Client: The target is a transcription initiation factor IIB family protein, or possibly one domain of it: MYSARDQVENEEWLAELDRASSRLDVSRQVVSRAGDLFLTHLPDEERSKRAVLAASLYVATLTESERRSQGDVAEAMEVSRLTIQQRWKEILDSTGLEPPSW

The starting binder is this nanobody, numbered sequentially: QVQLQESGGGLVQPGGSLRLSCIASGRTFSIDRMGWFRQVPGKERTFVSGIEFDDGDTYYVNSVKGRFTISRDRAKNTVYLQMNSLKPEDTAVYYCAAYDILSQKYYWGQGTQVTVSS

Here is the predicted structure of the unmutated complex.
Amino acid sequence: MYSARDQVENEEWLAELDRASSRLDVSRQVVSRAGDLFLTHLPDEERSKRAVLAASLYVATLTESERRSQGDVAEAMEVSRLTIQQRWKEILDSTGLEPPSW
Amino acid sequence: QVQLQESGGGLVQPGGSLRLSCIASGRTFSIDRMGWFRQVPGKERTFVSGIEFDDGDTYYVNSVKGRFTISRDRAKNTVYLQMNSLKPEDTAVYYCAAYDILSQKYYWGQGTQVTVSS
Repeated sequence: MYSARDQVENEEWLAELDRASSRLDVSRQVVSRAGDLFLTHLPDEERSKRAVLAASLYVATLTESERRSQGDVAEAMEVSRLTIQQRWKEILDSTGLEPPSW
Repeated sequence: QVQLQESGGGLVQPGGSLRLSCIASGRTFSIDRMGWFRQVPGKERTFVSGIEFDDGDTYYVNSVKGRFTISRDRAKNTVYLQMNSLKPEDTAVYYCAAYDILSQKYYWGQGTQVTVSS
């Protein structure tokens, strides 16, 4: 759960999300979901926010059926693929979806 | 919703090679990864190799590393397992598997027999 203050305090990250989503050519539904996931999983440290946002965007492409690879999302968000790999499963878990056991 | 069809099994001498193929059809949009498992009669099905369909990362059980190579053709929804330096202990029914992340379901093929014997 997140507040209106969370949205205001993270407006610049939500703007970065818009720019990255344009580079990926994903719908507004993906952007909206990614924003919700990001604001729900805000890290304690500001320096971690880009990583959480990138992983949230990746998960949103899965849940909204506009799948993009981790590599493509990483490129659009200017992070390493490892950054997404390390965080995406925790965010996916909050959606009720699980990765495969293998 | 997803059908898997294996091919390429058979009888081969120790040290020989086989190439397995598996084509996925149906609602394949959200297949996260595909792979191979194998089963010996009376034992549980065990993991052999897998590949992430979009990013291409590969996984192998230790006993096949360096001998087996998994690959995929995304346009054909097909995964391949090149099996080299085959040993009698590789004898099993090989099952293609796919995981669909949106439906949360595992899909399995019918299996193809691989027999390594003199």

Consultant: Structures and binding changes here all come from computer predictions, not laboratory measurements.

Client: Binder I31 in CDR1 grazes target R67, while Q104 in CDR3 lies against L97 and E98, hydrogen-bonding to the latter's backbone. How would you categorise I31→W + Q104→W?

Consultant: Affinity-reducing, as predicted. No reliable pose emerges, perhaps because one or both bulky rings cannot fit.

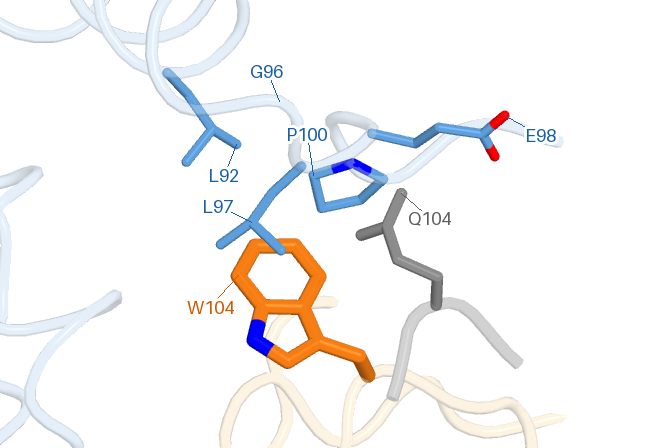
Q104→W near target L97 and E98, with old side chains gray, new ones orange and target residues blue. The close-ups each come from a single predicted structure, whose polar contacts are dashed; a bond that most other predictions lack is treated as absent in the text.

Client: Binder D32 and D57 form salt bridges with target R67 and R81, respectively. Is D32→S + D57→R beneficial, detrimental or neutral?

Consultant: Detrimental in the prediction, with no dependable pose. Removing acids that face arginines, and making one positive, probably spoils the charge pairing.

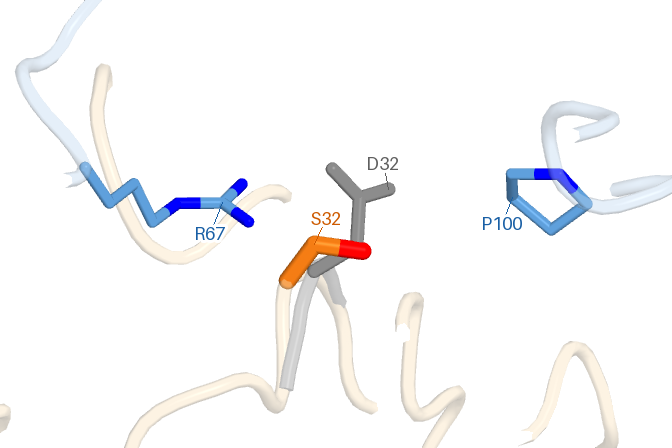
D32→S near target R67, overlaid on the earlier pose.

Client: Binder R33 rests on target P100 and W102. D55, in CDR2, salt-bridges R81 and hydrogen-bonds to the backbone of Q70 and G71. Does R33→H + D55→N help or harm?

Consultant: It harms predicted binding. The pose is uncertain, and this mutant cannot separate the two mutations.

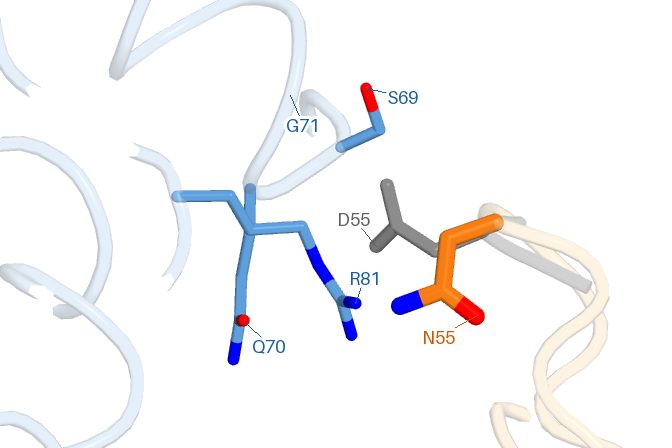
D55→N near target Q70 and R81, overlaid on the earlier pose.

Client: Binder F29 touches target S65, while Y99 covers P99 and P100 and hydrogen-bonds to the E98 backbone. Where does F29→D + Y99→R land against the running best?

Consultant: Below it, computationally, with no settled pose. Charged side chains may be poor substitutes for rings, especially against prolines.

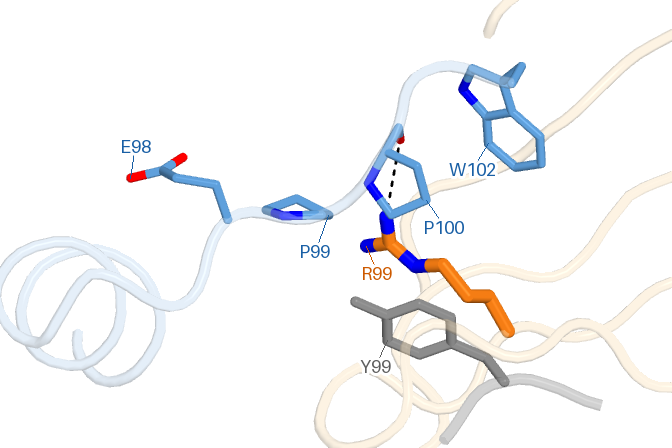
Y99→R near target E98, P99 and P100.

Client: Would D55→N alone, at the salt bridge to target R81, disrupt binding?

Consultant: Yes, predicted binding is disrupted, and no trustworthy pose remains. Asparagine keeps the shape but loses the charge, apparently without compensation.

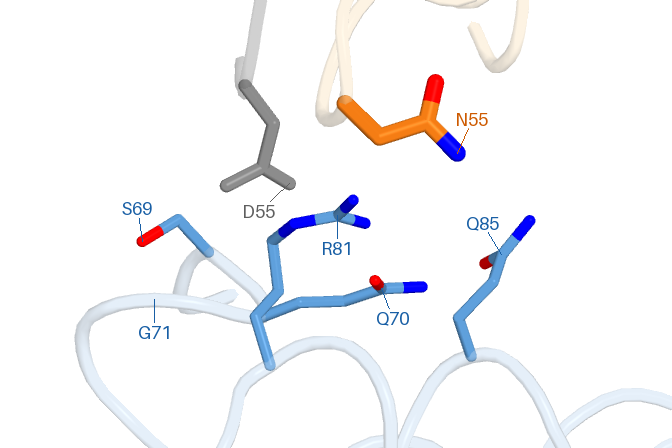
D55→N near target Q70, G71 and R81.

Client: How would you categorise D55→G, which removes that same side chain entirely?

Consultant: Affinity-enhancing in the prediction, making it the running best. G55 hydrogen-bonds to target R81 through its backbone. Binder D32 and D57 lose their salt bridges, but E52 gains one with target K89, and D54 hydrogen-bonds to Y58. Glycine's flexibility may permit a rearrangement that asparagine cannot.

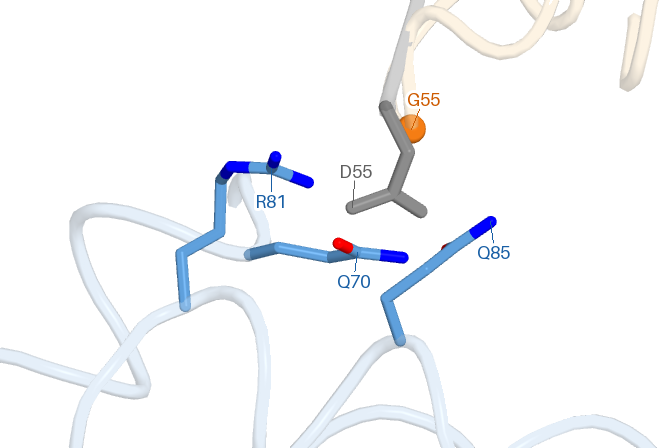
D55→G near target R81, with the old binder overlaid on the new pose.

Client: Binder R33 now sits near positive target K89 while still touching P100 and W102. I101 contacts target L92, E98 and P99. Which label suits R33→L + I101→K?

Consultant: Strongly detrimental, as modelled, with no credible pose. Lysine in a largely nonpolar patch is a plausible cause, though the leucine may contribute.

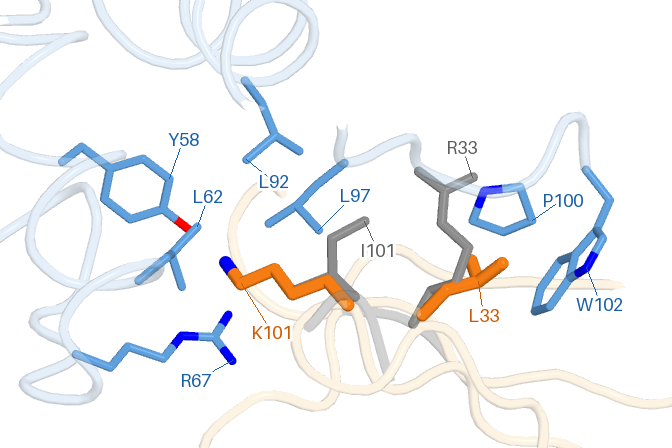
R33→L + I101→K near target L92, P100 and W102, overlaid on the earlier pose.

Client: Binder F29 touches target S65, with a backbone hydrogen bond to R67, and D57 hydrogen-bonds to Q85. Does F29→S + D57→T help or harm?

Consultant: It harms predicted binding greatly, leaving the pose unresolved. Threonine may fail to reproduce aspartate's bond, but neither mutation is isolated here.

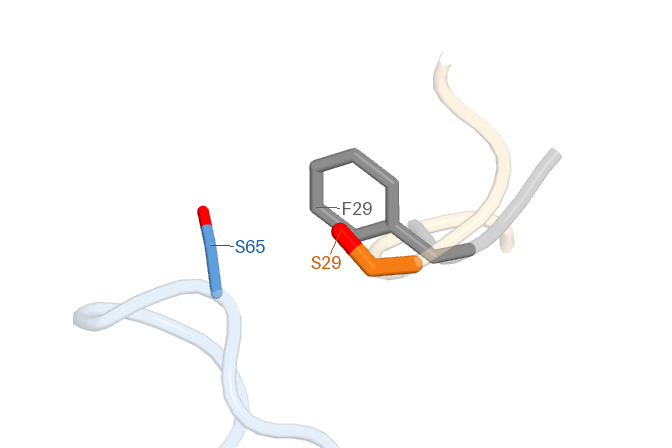
F29→S beside target S65.

Client: Binder E52 salt-bridges target K89 and, like D57, hydrogen-bonds to Q85. Where does E52→Q + D57→T land?

Consultant: Far below the running best in the prediction, without a reliable pose. Neutralising both acids probably weakens their hold on this polar patch.

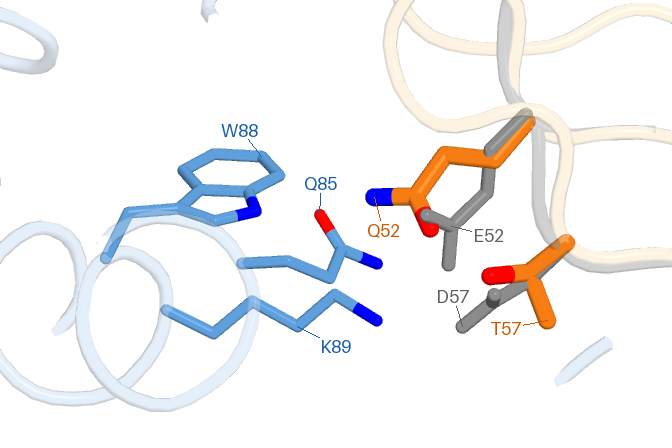
E52→Q + D57→T near target Q85 and K89, overlaid on the earlier pose.

Client: Binder S30 only brushes target R67. Would S30→I disrupt binding?

Consultant: Yes, modelled binding weakens. I30 settles against target L62, S65 and R67, but binder F29 loses its contacts with S65 and R67. The two neighbours may compete for space.

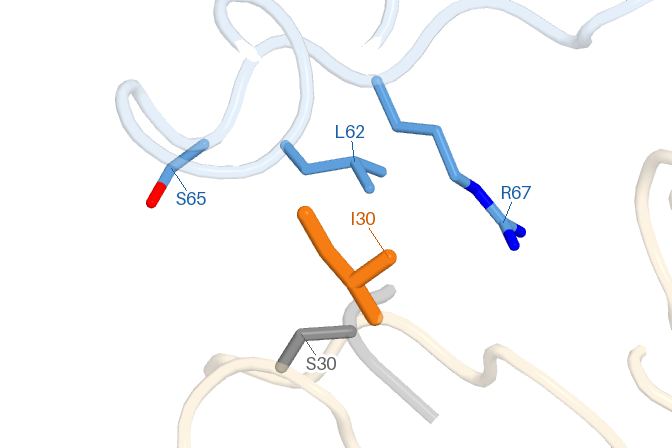
S30→I near target L62, S65 and R67.

Client: Binder G35 skims target W102, and Y59 lies against it. What category fits G35→D + Y59→K?

Consultant: Affinity-neutral by prediction, so the running best stays. D35 hydrogen-bonds to target W102 and K59 still rests on it, but binder F37 loses contact there and R33 loses its hydrogen bond. Gains and losses seem to cancel.

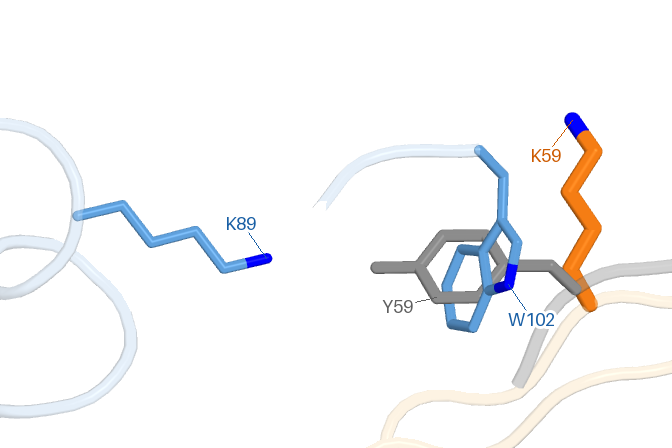
Y59→K near target K89 and W102.

Client: Binder Q104 touches target L97 and hydrogen-bonds to the E98 backbone. Which label for Q104→N?

Consultant: Detrimental, computationally, with no convincing pose. The shorter amide probably cannot reach that backbone.

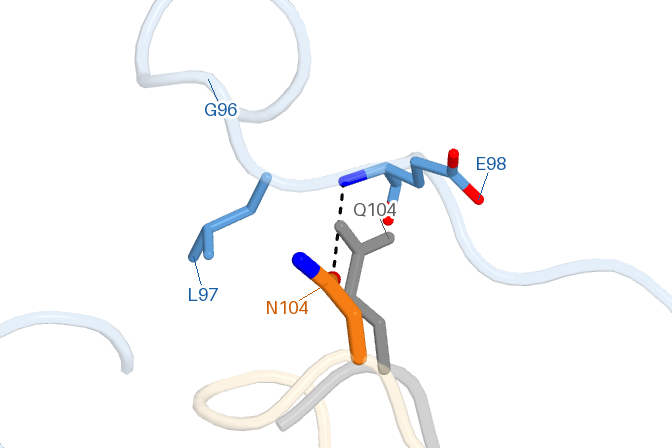
Q104→N near target L97 and E98.

Client: Binder R33 still sits by target K89, P100 and W102, while F53 has no consistent contact. Does R33→A + F53→W help or harm?

Consultant: It helps predicted binding and becomes the running best. A33 stays against target P100 and W102, W53 just grazes R67, and binder Y59 gains a hydrogen bond to K89. Relieving repulsion with K89 may matter, though the earlier mutants carrying histidine or leucine at 33 fared badly, and neither mutation here is tested alone.

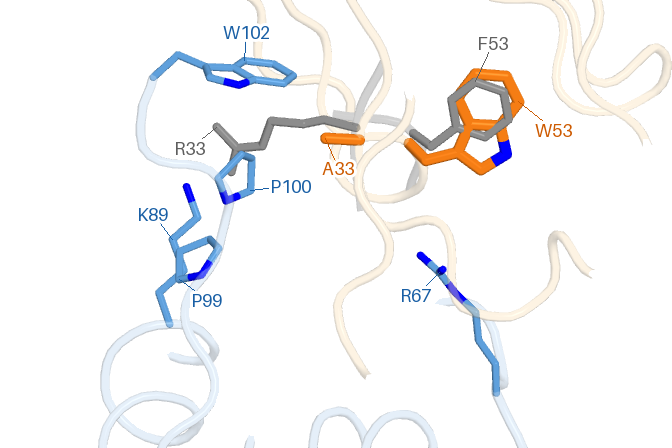
R33→A + F53→W near target R67, K89, P100 and W102.

Client: With binder F29 still against target S65 and R67, where does F29→S alone land?

Consultant: On par with the running best, as predicted, and it is not kept. S29 loses target S65 but retains the backbone bond to R67, so the ring seems dispensable. That casts suspicion on D57→T in their earlier pairing, although the background differed.

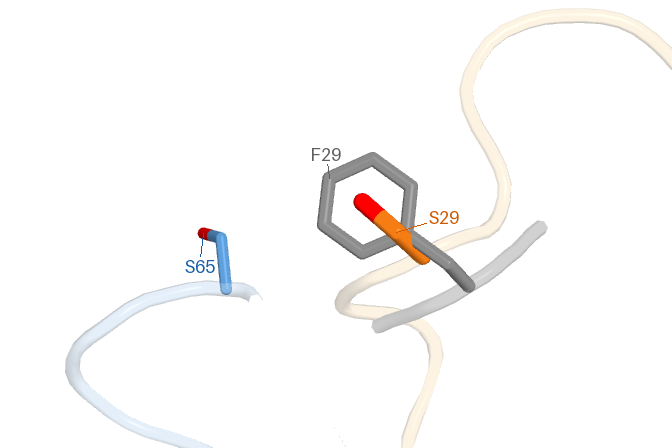
F29→S beside target S65.

Client: Binder F29 has those same contacts, and S30 barely reaches target R67. Would F29→T + S30→I disrupt binding?

Consultant: No, it greatly enhances predicted binding and is the new running best. T29 only brushes target R67, while the I30 backbone hydrogen-bonds to it. Binder D100 gains a salt bridge with R67, and I101 adds target L62 and L97. A smaller residue at 29 may make room for the isoleucine that hurt earlier, though the background has also changed.

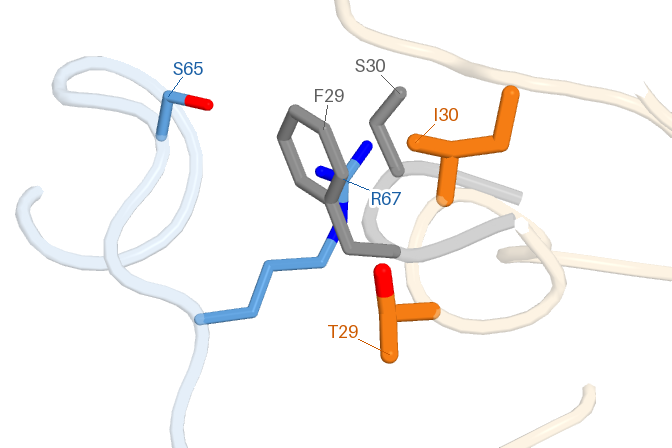
F29→T + S30→I near target S65 and R67.

Client: Binder D32 again salt-bridges target R67, and I101 nestles among L62, W88, L92, L97 and P99. How do you categorise D32→G + I101→V?

Consultant: Sharply affinity-reducing in the prediction. G32 hardly contacts target R67, and V101 keeps only L92 and L97. The lost charge pair and the thinner packing could both contribute.

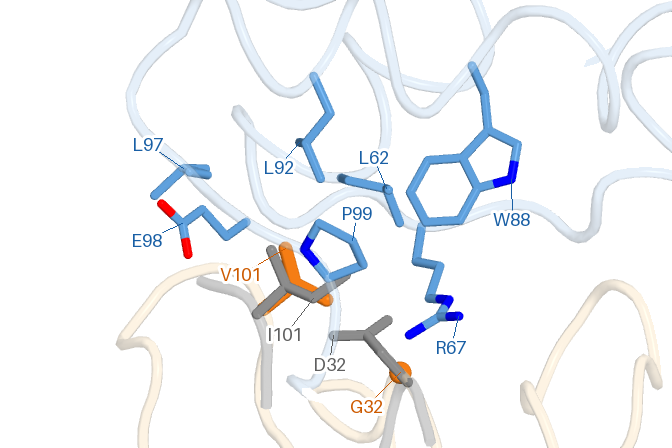
I101→V + D32→G near target L62, R67, W88 and L92.

Client: Binder Y106 hydrogen-bonds to target W102. Which label fits D32→G + Y106→G, which also removes the acid facing target R67?

Consultant: Strongly detrimental, as computed. G106 has no lasting contact and G32 only grazes target R67, though binder D54 picks up a salt bridge there. Both D32→G mutants fall far, which suggests the aspartate matters without isolating it.

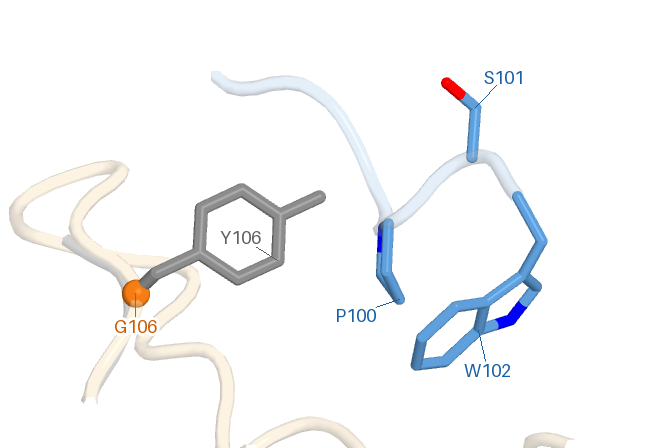
Y106→G near target S101 and W102.

Client: Binder Y99 covers target P99 and P100 and hydrogen-bonds to the E98 backbone. Does Y99→I help or harm?

Consultant: It harms modelled binding. I99 contacts target P100 and W102, losing P99 and the E98 bond, and binder Y106 loses its bond to W102. Tyrosine probably suits this spot by offering both a flat ring and a hydroxyl.

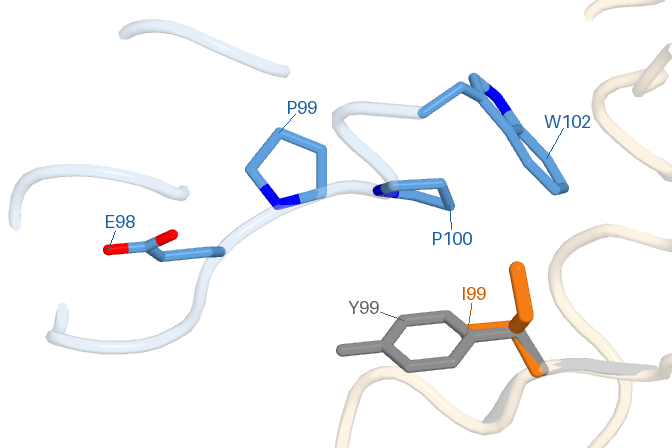
Y99→I near target E98, P99, P100 and W102.

Client: Binder Q104 still touches target L97 and bonds to the E98 backbone. Where does Q104→Y land?

Consultant: Below the running best, by prediction. Y104 keeps target L97 but hydrogen-bonds to the G96 backbone instead. Together with the asparagine result, this suggests glutamine has the right reach for E98.

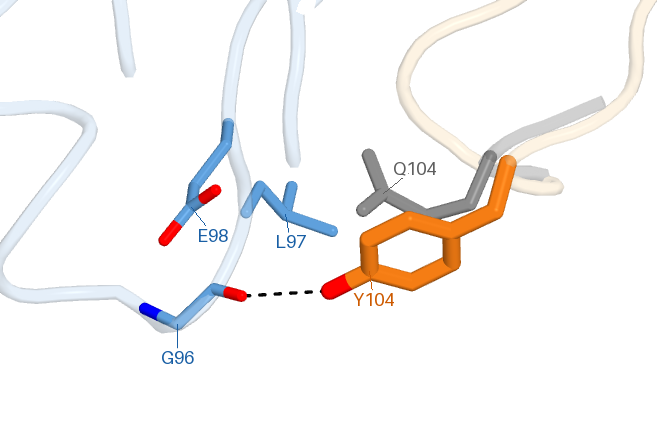
Q104→Y near target G96, L97 and E98.

Client: Which design is best overall?

Consultant: The one carrying F29→T + S30→I + R33→A + F53→W + D55→G, with a confidently modelled interface and far better predicted binding than the start: QVQLQESGGGLVQPGGSLRLSCIASGRTTIIDAMGWFRQVPGKERTFVSGIEWDGGDTYYVNSVKGRFTISRDRAKNTVYLQMNSLKPEDTAVYYCAAYDILSQKYYWGQGTQVTVSS

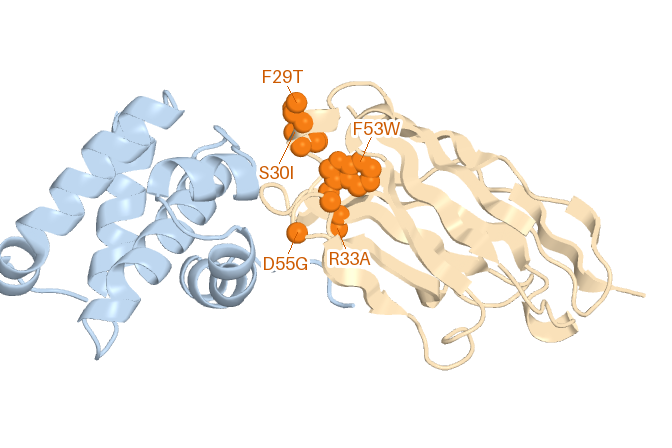
The final complex, with the target pale blue, the binder pale orange and the changed side chains as orange spheres.

Client: What does this target want from a binder?

Consultant: The predictions favor acids facing its basic and polar residues: binder D32 and D100 at target R67, E52 at K89 and Q85, and D57 at Q85. They favor isoleucine at binder 101 for the nonpolar patch around target L62, W88, L92 and L97. Along the target's tail, binder Y99 covers the prolines and joins Q104 in bonding to the E98 backbone, while A33, F47, Y59 and Y106 surround W102.

They also favor glycine at binder 55, threonine at 29 paired with isoleucine at 30, and alanine at 33 paired with tryptophan at 53. They argue against asparagine at 55, isoleucine at 30 beside F29, and resizing Q104 or replacing Y99. On evidence from paired mutations, they also disfavor removing the acids at 32, 52 and 57, and shrinking or charging I101.